The target was a Sel1-repeat containing protein from the red alga Chondrus crispus, possibly a single domain of it, with the sequence: MVNLGNLLKQGGEGVERDAVRAVALYDRAMAEGNSGNATCNLAMMLRDGAEGVERNAVRAVELFEMDIKERKQSKSMVCLGNMMRDGADGVARDTDRAIQLYEMAVEKDNNAEAVAQLAALQRDRSDGSTRDEGE

The starting design was an 80-residue minibinder: SRRMRIAVEFAVKIKDAAGDDDELASRVITPMAALFNGMKKGDKDKTEESAEALKSFLEQTENPKLKEALKLVLDYKDAN

Predicted structure:
């Protein structure tokens, strides 16, 4: 179910890309209690939108939060962190929350994107303002 | 944690060396972060695979700041 959803999301192996069917399969996998990567993949599709799948940032946040709670996946921490950093329709920007999520991802498994995001934030403070140490 | 702070500090040095070349920075940070993850988990195969990727960058780059950053990362690995 999740594997077929992934093929329909991406296309390949003789399977034509079909985002609407991919979402339906991810929804079914989640409802049956064995989501695997379905929660994170559905959240990314709703964050980005696709043909036949309307963007829904609020729902994407909820799904990333669910995946973090259930699977503690550093990818979902980073994805949610990016959304908190940038904001979106219905999702207020929250830089402090983004930093917390990146730190969780680094602490979990040294997630490379989270390391890069924290480094970018630290570098920007050094370039543009007095370094904030001990605050 | 202390290791998290050290990994981020190395990533800052790599970004400084790469300047505005975010793709280069990402390509170097990825194996550096994998190195730290391998060391944290005691995964010797992953640690050595990641170290070899960093050594490859060290051998190929003409960027003296990047060379310095990579040497510091590899020295840290050898000391720990």
């Amino acid at each position: 179910m999740v594997n077929l959803g992934n093929l329909l999301k991406q296309g390949g192996e003789g399977v034509e890309r079909d985002a609407v069917r991919a979402v339906a399969l991810y929804d079914r996998a989640m409802a049956e209690g064995n989501s695997g990567n379905a929660t994170c993949n559905l959240a990314m599709m709703l964050r980005d939108g696709a043909e036949g799948v309307e963007r829904n940032a609020v729902r994407a946040v909820e799904l990333f939060e669910m995946d973090i709670k259930e699977r503690k996946q550093s990818k979902s921490m980073v994805c949610l962190g990016n959304m908190m950093r940038d904001g979106a329709d219905g999702v207020a920007r929250d830089t402090d929350r983004a930093i917390q999520l990146y730190e969780m991802a680094v602490e979990k498994d040294n997630n490379a994107e989270a390391v890069a995001q924290l480094a970018a934030l630290q570098r920007d403070r050094s370039d543009g303002s007095t370094r904030d140490e001990g605050e | 944690s202390r290791r998290m702070r050290i990994a981020v500090e190395f990533a800052v040095k790599i970004k400084d060396a790469a300047g505005d070349d975010d793709e280069l920075a990402s390509r170097v940070i990825t194996p550096m972060a994998a190195l730290f993850n391998g060391m944290k988990k005691g995964d010797k195969d992953k640690t050595e695979e990641s170290a070899e990727a960093l050594k490859s960058f060290l051998e190929q780059t003409e960027n003296p700041k990047l060379k310095e950053a990579l040497k510091l990362v590899l020295d840290y690995k050898d000391a720990n």

The site was a largely helical surface of the target. Nonpolar side chains (Ala112, Val115, Ala116, Leu118, Ala119 and Ala120) formed its middle, followed by Gln122 and Arg123. Earlier in the chain lay Glu103, Val106 and Glu107, and a loop bearing Asp109 and Asn110. The binder met this surface with its first two helices. Throughout, residues numbered above 100 belong to the target and all others to the binder. All structures and effects on binding described here were predicted by computation, and none was measured. Each design was made from, and compared with, the best so far, called the incumbent.

The first design combined N37Q and D45A. Asn37, in helix 2, rested against the target's Asp109, while Asp45, in helix 3, had no lasting contact. The pair was predicted to impair binding severely. Gln37 nevertheless hydrogen-bonded to the backbone of Asp109 and Asn110, and Ala45 stayed off the interface, so the contacts did not explain the loss.

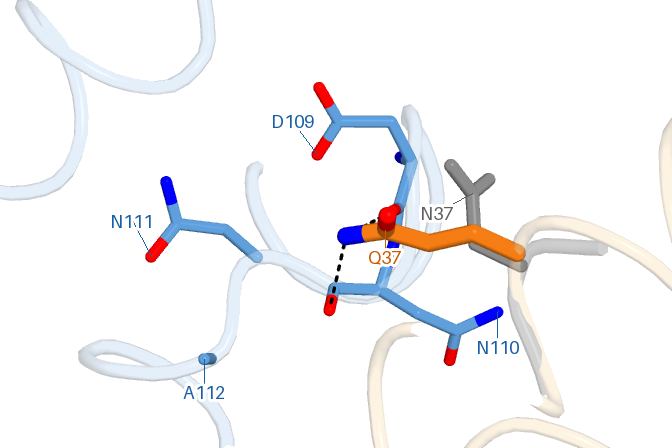
N37Q beside target residues Asp109 to Ala112, with the old side chain gray, the new one orange and the target's residues blue. Here and below, any dashes link polar atoms that lie close in one sampled model; only those that persist from model to model count as bonds in the text.

Next, N37Q was joined by K15L and E59A. Lys15, in helix 1, lay across the target's Ala116, Ala119 and Ala120; Glu59, in helix 3, was outside the interface. This design was predicted to bind much more weakly. It could not be placed reliably on the target, leaving the cause unclear.

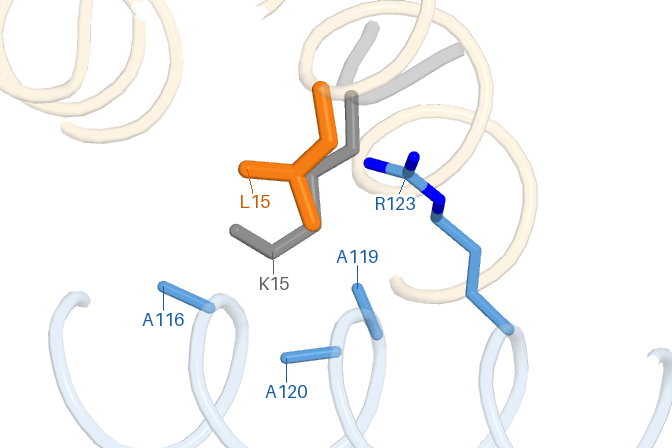
K15L with target residues Ala116, Ala119, Ala120 and Arg123.

K15L and N37Q were then combined with E62D, at a loop residue with no regular target partner. The result was a large predicted loss. Again, no dependable binding arrangement emerged from which to read new contacts.

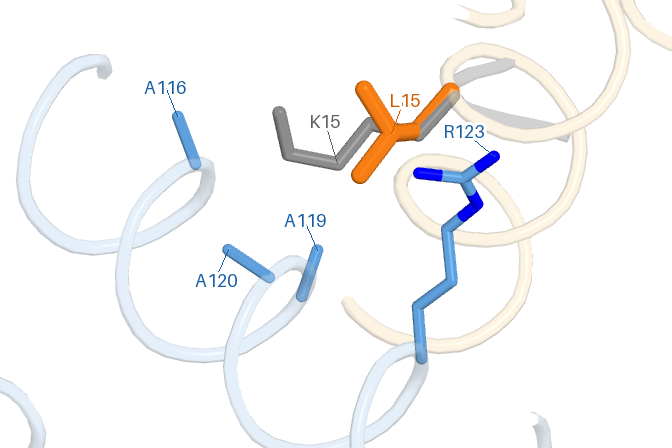
K15L laid onto the incumbent's pose, near target residues Ala116, Ala119, Ala120 and Arg123.

A7N, V8M and K15W all altered helix 1, where Ala7 grazed the target's Asn110 and Val115, Val8 sat against Leu118 and Ala119, and Lys15 covered the alanine patch. The design underperformed badly in silico, and its placement was uncertain. Enlarging all three side chains may have crowded the closely facing helices.

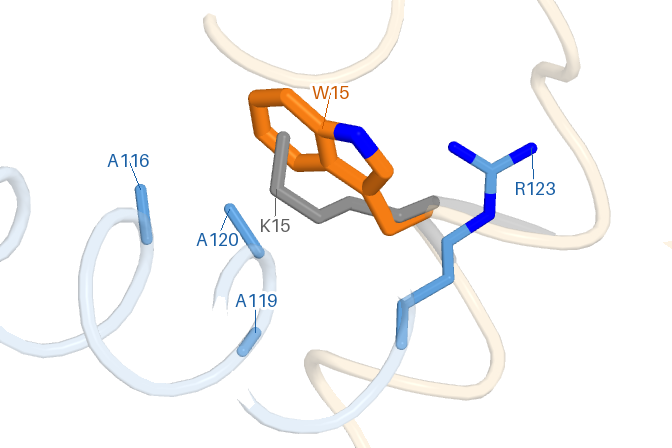
K15W superimposed on the incumbent's pose, with target residues Ala116, Ala119, Ala120 and Arg123.

Another design paired K15L and N37Q with E23D, at a helix 2 position that did not engage the target. It was predicted to diminish binding sharply and gave no trustworthy complex. As the pair had now fared poorly with three different changes outside the interface, it seemed unfavorable in the starting background.

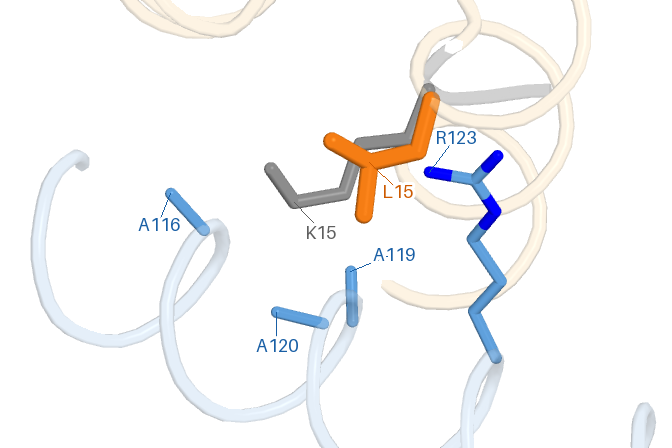
K15L and the target's Ala116, Ala119, Ala120 and Arg123.

K15L and N37Q were next accompanied by A7K, replacing the alanine that only brushed Asn110 and Val115. This design was predicted to bind more tightly and became the incumbent, carrying all three changes forward. Lys7 and Gln37 both hydrogen-bonded to the target's Asn110, Gln37 leaned on Asp109, and Leu15 covered Ala119 and Ala120, although Ser1 lost its backbone hydrogen bond to Glu107. Comparison with the earlier designs pointed to Lys7, whose long, positive side chain may have secured the loop in an acidic neighborhood. Those designs each carried another change, however, so its effect was not strictly isolated.

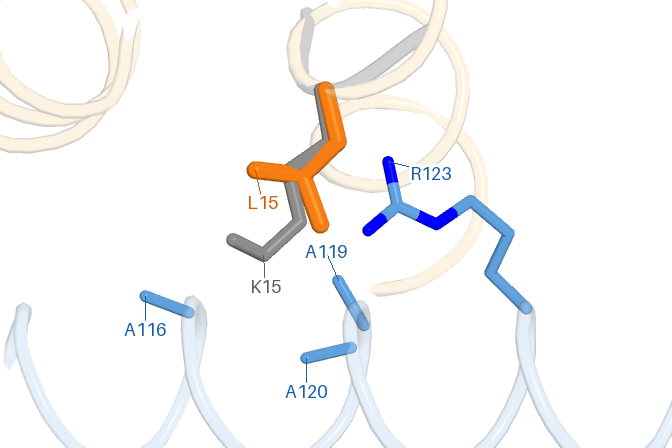
K15L shown against Ala116, Ala119, Ala120 and Arg123 of the target.

S1N, A33Q and K40E followed. Ser1, at the binder's amino terminus, hydrogen-bonded to Glu107; in helix 2, Ala33 met Ala112 and Lys40 bonded to the backbone of Glu107 and Lys108. Binding was predicted to be far weaker, with no well-defined complex. Glutamine may have been too large and polar for a spot where two alanines met.

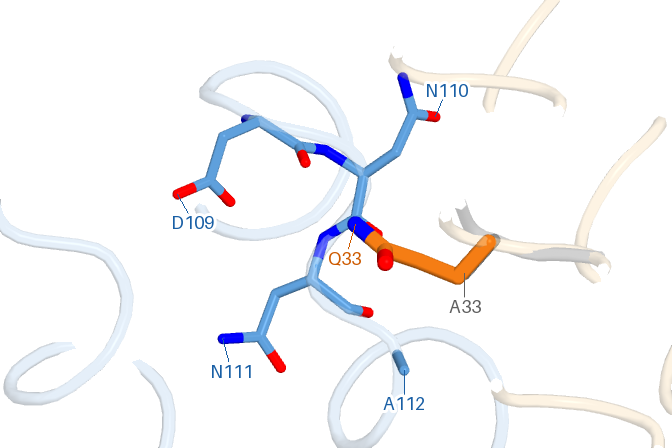
A33Q laid onto the incumbent's pose, beside target residues Asp109 to Ala112.

V8N and T30F replaced a valine lying against Leu118, Ala119 and Gln122 and a helix 2 threonine that scarcely reached Ala112. Together they brought a large predicted loss, and the binder's position was unresolved. A polar amide would plausibly suit the nonpolar patch poorly, and the phenyl ring may have lacked room.

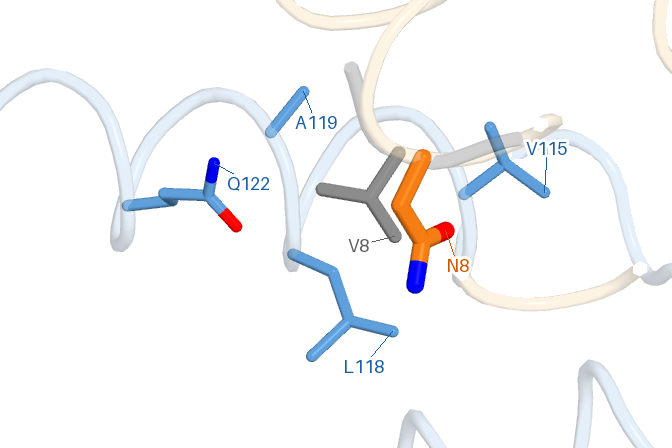
V8N overlaid on the incumbent's pose, with target residues Val115, Leu118, Ala119 and Gln122.

S26A and K40E both fell in helix 2. Ser26 had no persistent target contact, whereas Lys40 bonded to the backbone of Glu107 and Lys108. The design outperformed the incumbent in silico, and both changes were kept. Glu40 exchanged the backbone bonds for a hydrogen bond to the target's Asn110, joining Lys7 and Gln37 there. Ala26 remained off the interface but may have stabilized the helix, as alanine favors that conformation more than serine does. Either change could have supplied the gain.

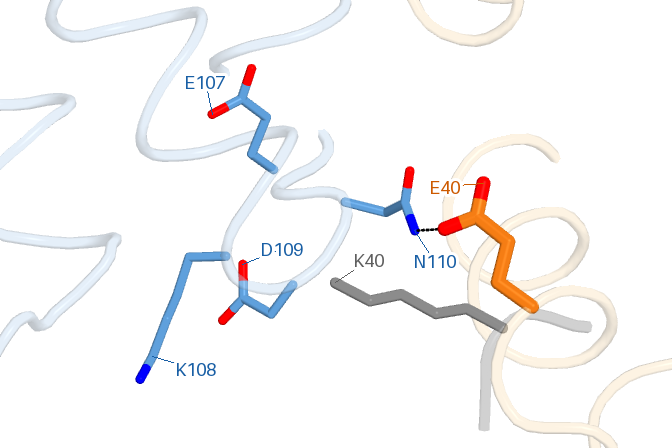
K40E with target residues Glu107, Lys108, Asp109 and Asn110.

K7S and E40T shortened two of the side chains that hydrogen-bonded to Asn110 in the new incumbent. They were predicted to impair binding greatly. No reliable arrangement was found, but serine and threonine were probably too short to preserve the bonds to the loop.

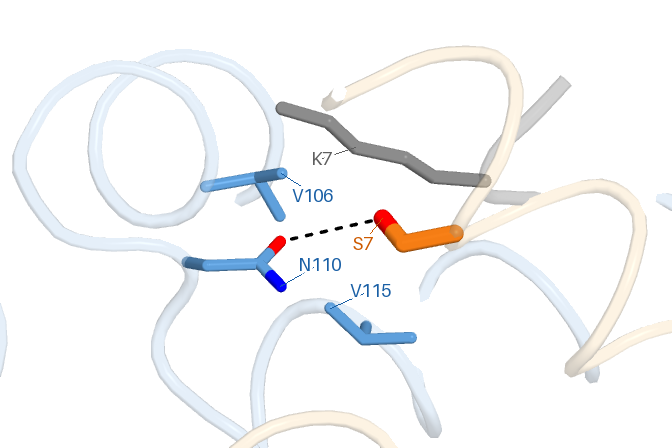
K7S near target residues Val106, Asn110 and Val115.

The next design carried V12A, I29M and F36L. Val12, in helix 1, contacted Ala119 and Gln122; in helix 2, Ile29 nestled against Ala112, Val115 and Ala116, and Phe36 skimmed Asn110. It underperformed by a wide margin in silico and could not be positioned with confidence. Trimming the valine and exchanging a branched isoleucine for flexible methionine may have loosened the nonpolar center.

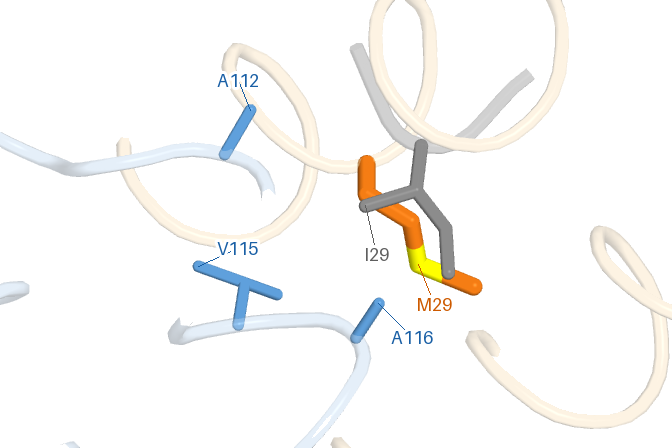
I29M with target residues Ala112, Val115 and Ala116.

K7R, A11L and I29V altered the lysine bonded to Asn110, a helix 1 alanine in glancing contact with Val115 and Ala119, and the central isoleucine. Much weaker binding was predicted, without a settled geometry. Although two of the changes were conservative, leucine at position 11 added bulk that might have held the helices apart.

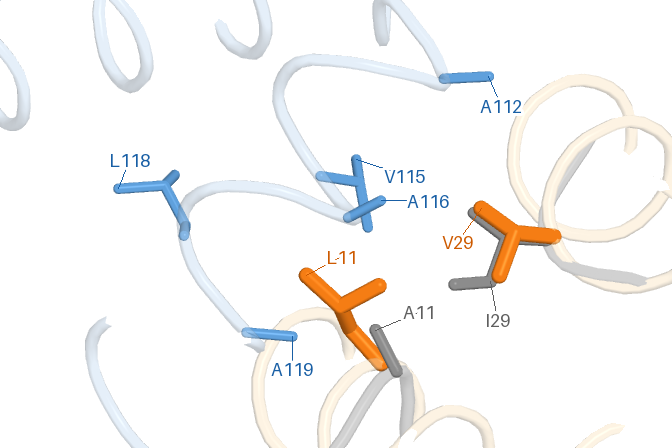
I29V and A11L laid onto the incumbent's pose, with target residues Ala112, Val115, Ala116, Leu118 and Ala119.

K7H and Q37K replaced two hydrogen-bond partners of Asn110, of which Gln37 also rested on Asp109. The changes were predicted to diminish binding steeply, and new contacts could not be assigned. Histidine lacks lysine's reach and is usually uncharged, while lysine cannot accept a hydrogen bond as glutamine can, so either might have disrupted the hold on the loop.

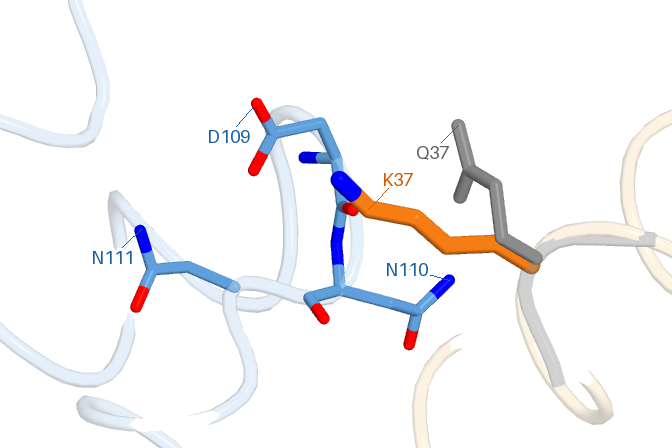
Q37K superimposed on the incumbent's pose, beside target residues Asp109, Asn110 and Asn111.

K7N, Q37N and E40R changed every side chain bonded to Asn110. This design was predicted to bind more weakly. Asn7 kept a bond to Asn110 and touched Val115, Asn37 bonded to the backbone of Asp109, and Arg40 to that of Glu107 and Lys108. The backbone of Ala33 gained a bond to Asn110, but Met4 lost contact with Glu107, as did Val8 with Gln122. The rearranged polar contacts may have come at the expense of helix 1 packing.

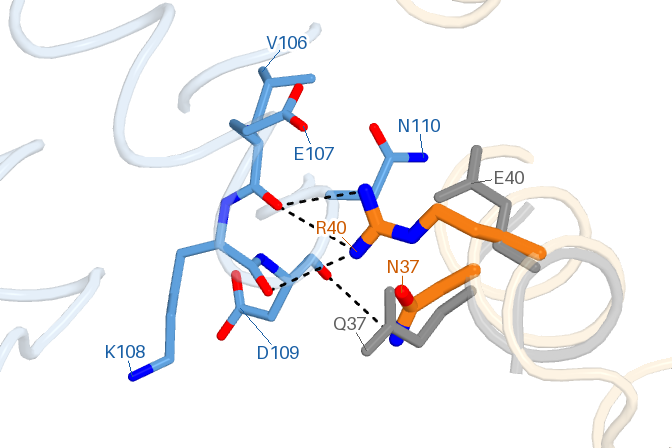
Q37N and E40R with target residues Val106 to Asn110.

I29L, A33V and F36W reshaped helix 2, where Ile29 met Ala112, Val115 and Ala116, Ala33 met Ala112, and Phe36 lightly touched Asn110. The outcome was a predicted loss. Val33 and Trp36 both reached Val115, but Leu29 retained only a faint contact with Ala116, and Gln37 traded its bond to Asn110 for one to the backbone of Asp109. The added bulk apparently did not compensate for the poorer fit at position 29 and the loop.

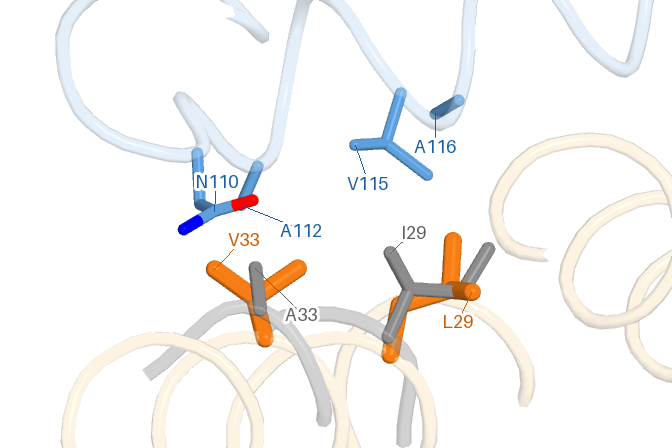
A33V and I29L with target residues Asn110, Ala112, Val115 and Ala116.

K7Q, V8T and E40Q neutralized the charged partners of Asn110 and put a hydroxyl where Val8 met Leu118, Ala119 and Gln122. The design underperformed in silico. Gln7 bonded to Asn110 and touched Val115, and the backbone of Ala33 also bonded to Asn110. However, Gln40 disengaged, Gln37 shifted its bond to the backbone of Asp109, and Thr8 no longer reached Leu118. Both the altered loop bonds and the reduced nonpolar packing may have contributed.

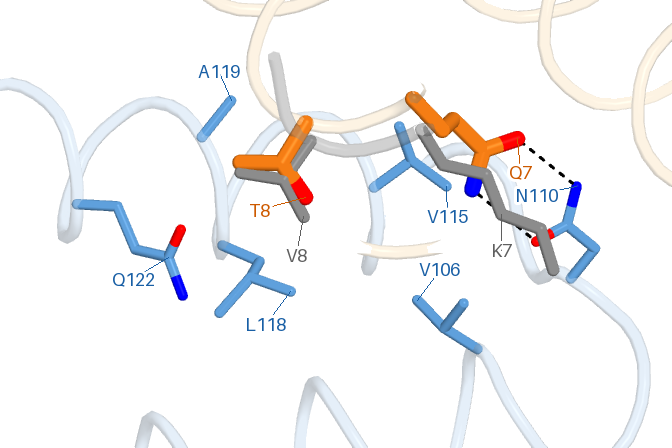
V8T and K7Q with target residues including Asn110, Val115, Leu118, Ala119 and Gln122.

M4L and A11L introduced leucines into helix 1, where Met4 stretched along Glu103, Val106 and Glu107 and Ala11 just reached Val115 and Ala119. The pair was predicted to bind far more weakly and yielded no credible placement. Leucine may have lacked methionine's reach at position 4, overfilled position 11, or both.

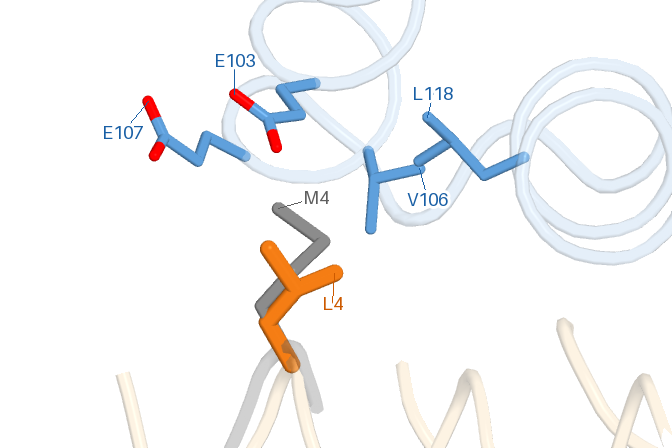
M4L overlaid on the incumbent's pose, with target residues Glu103, Val106, Glu107 and Leu118.

V8F, A11L and I29L changed residues facing the target's nonpolar stretch, near Leu118, Ala119 and Val115 respectively. A large predicted loss resulted, with the binding geometry undetermined. Crowding was again plausible, since every design containing A11L had fared this way, although that change was never made alone.

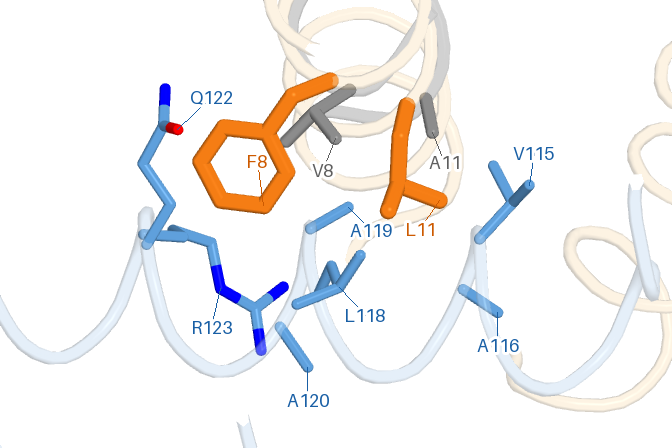
V8F and A11L laid onto the incumbent's pose, with target residues including Val115, Leu118, Ala119 and Gln122.

The best design overall therefore carried A7K, K15L, S26A, N37Q and K40E. It was predicted to bind much more tightly than the starting design, through a confidently modelled interface. Its sequence was: SRRMRIKVEFAVKILDAAGDDDELAARVITPMAALFQGMEKGDKDKTEESAEALKSFLEQTENPKLKEALKLVLDYKDAN

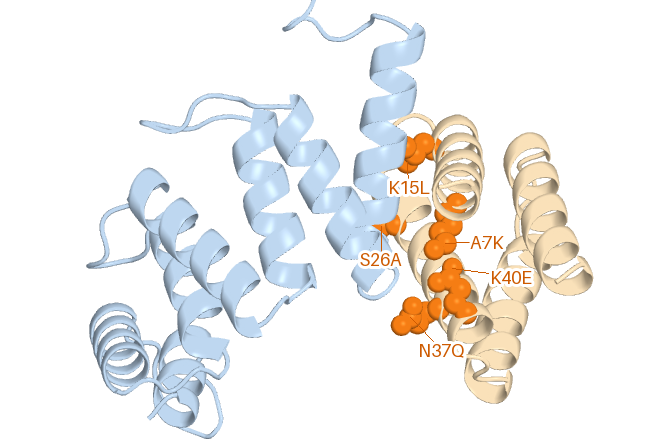
The whole final complex, with the target pale blue, the binder pale orange and the side chains that differ from the start as orange spheres.

Taken together, the predictions favored a binder that laid modestly sized nonpolar side chains along the target's alanine-rich helix. Val8, Val12 and Leu15 covered the surface from Leu118 to Arg123, Ile29 and Ala33 covered that from Ala112 to Ala116, and Met4 extended the packing to Val106 and its neighboring glutamates. At the loop, they favored long polar side chains, with Lys7, Gln37 and Glu40 converging on the target's Asn110; Leu15 and Gln37 featured in predicted gains only alongside Lys7. They disfavored designs with added bulk at positions 8, 11 or 33, polar residues at position 8, replacements for Ile29, or shorter partners for Asn110. Because changes always came in groups, these preferences applied more firmly to combinations than to single residues, and the combination most favored was close nonpolar packing on the helix with hydrogen bonds to Asn110 from both binder helices.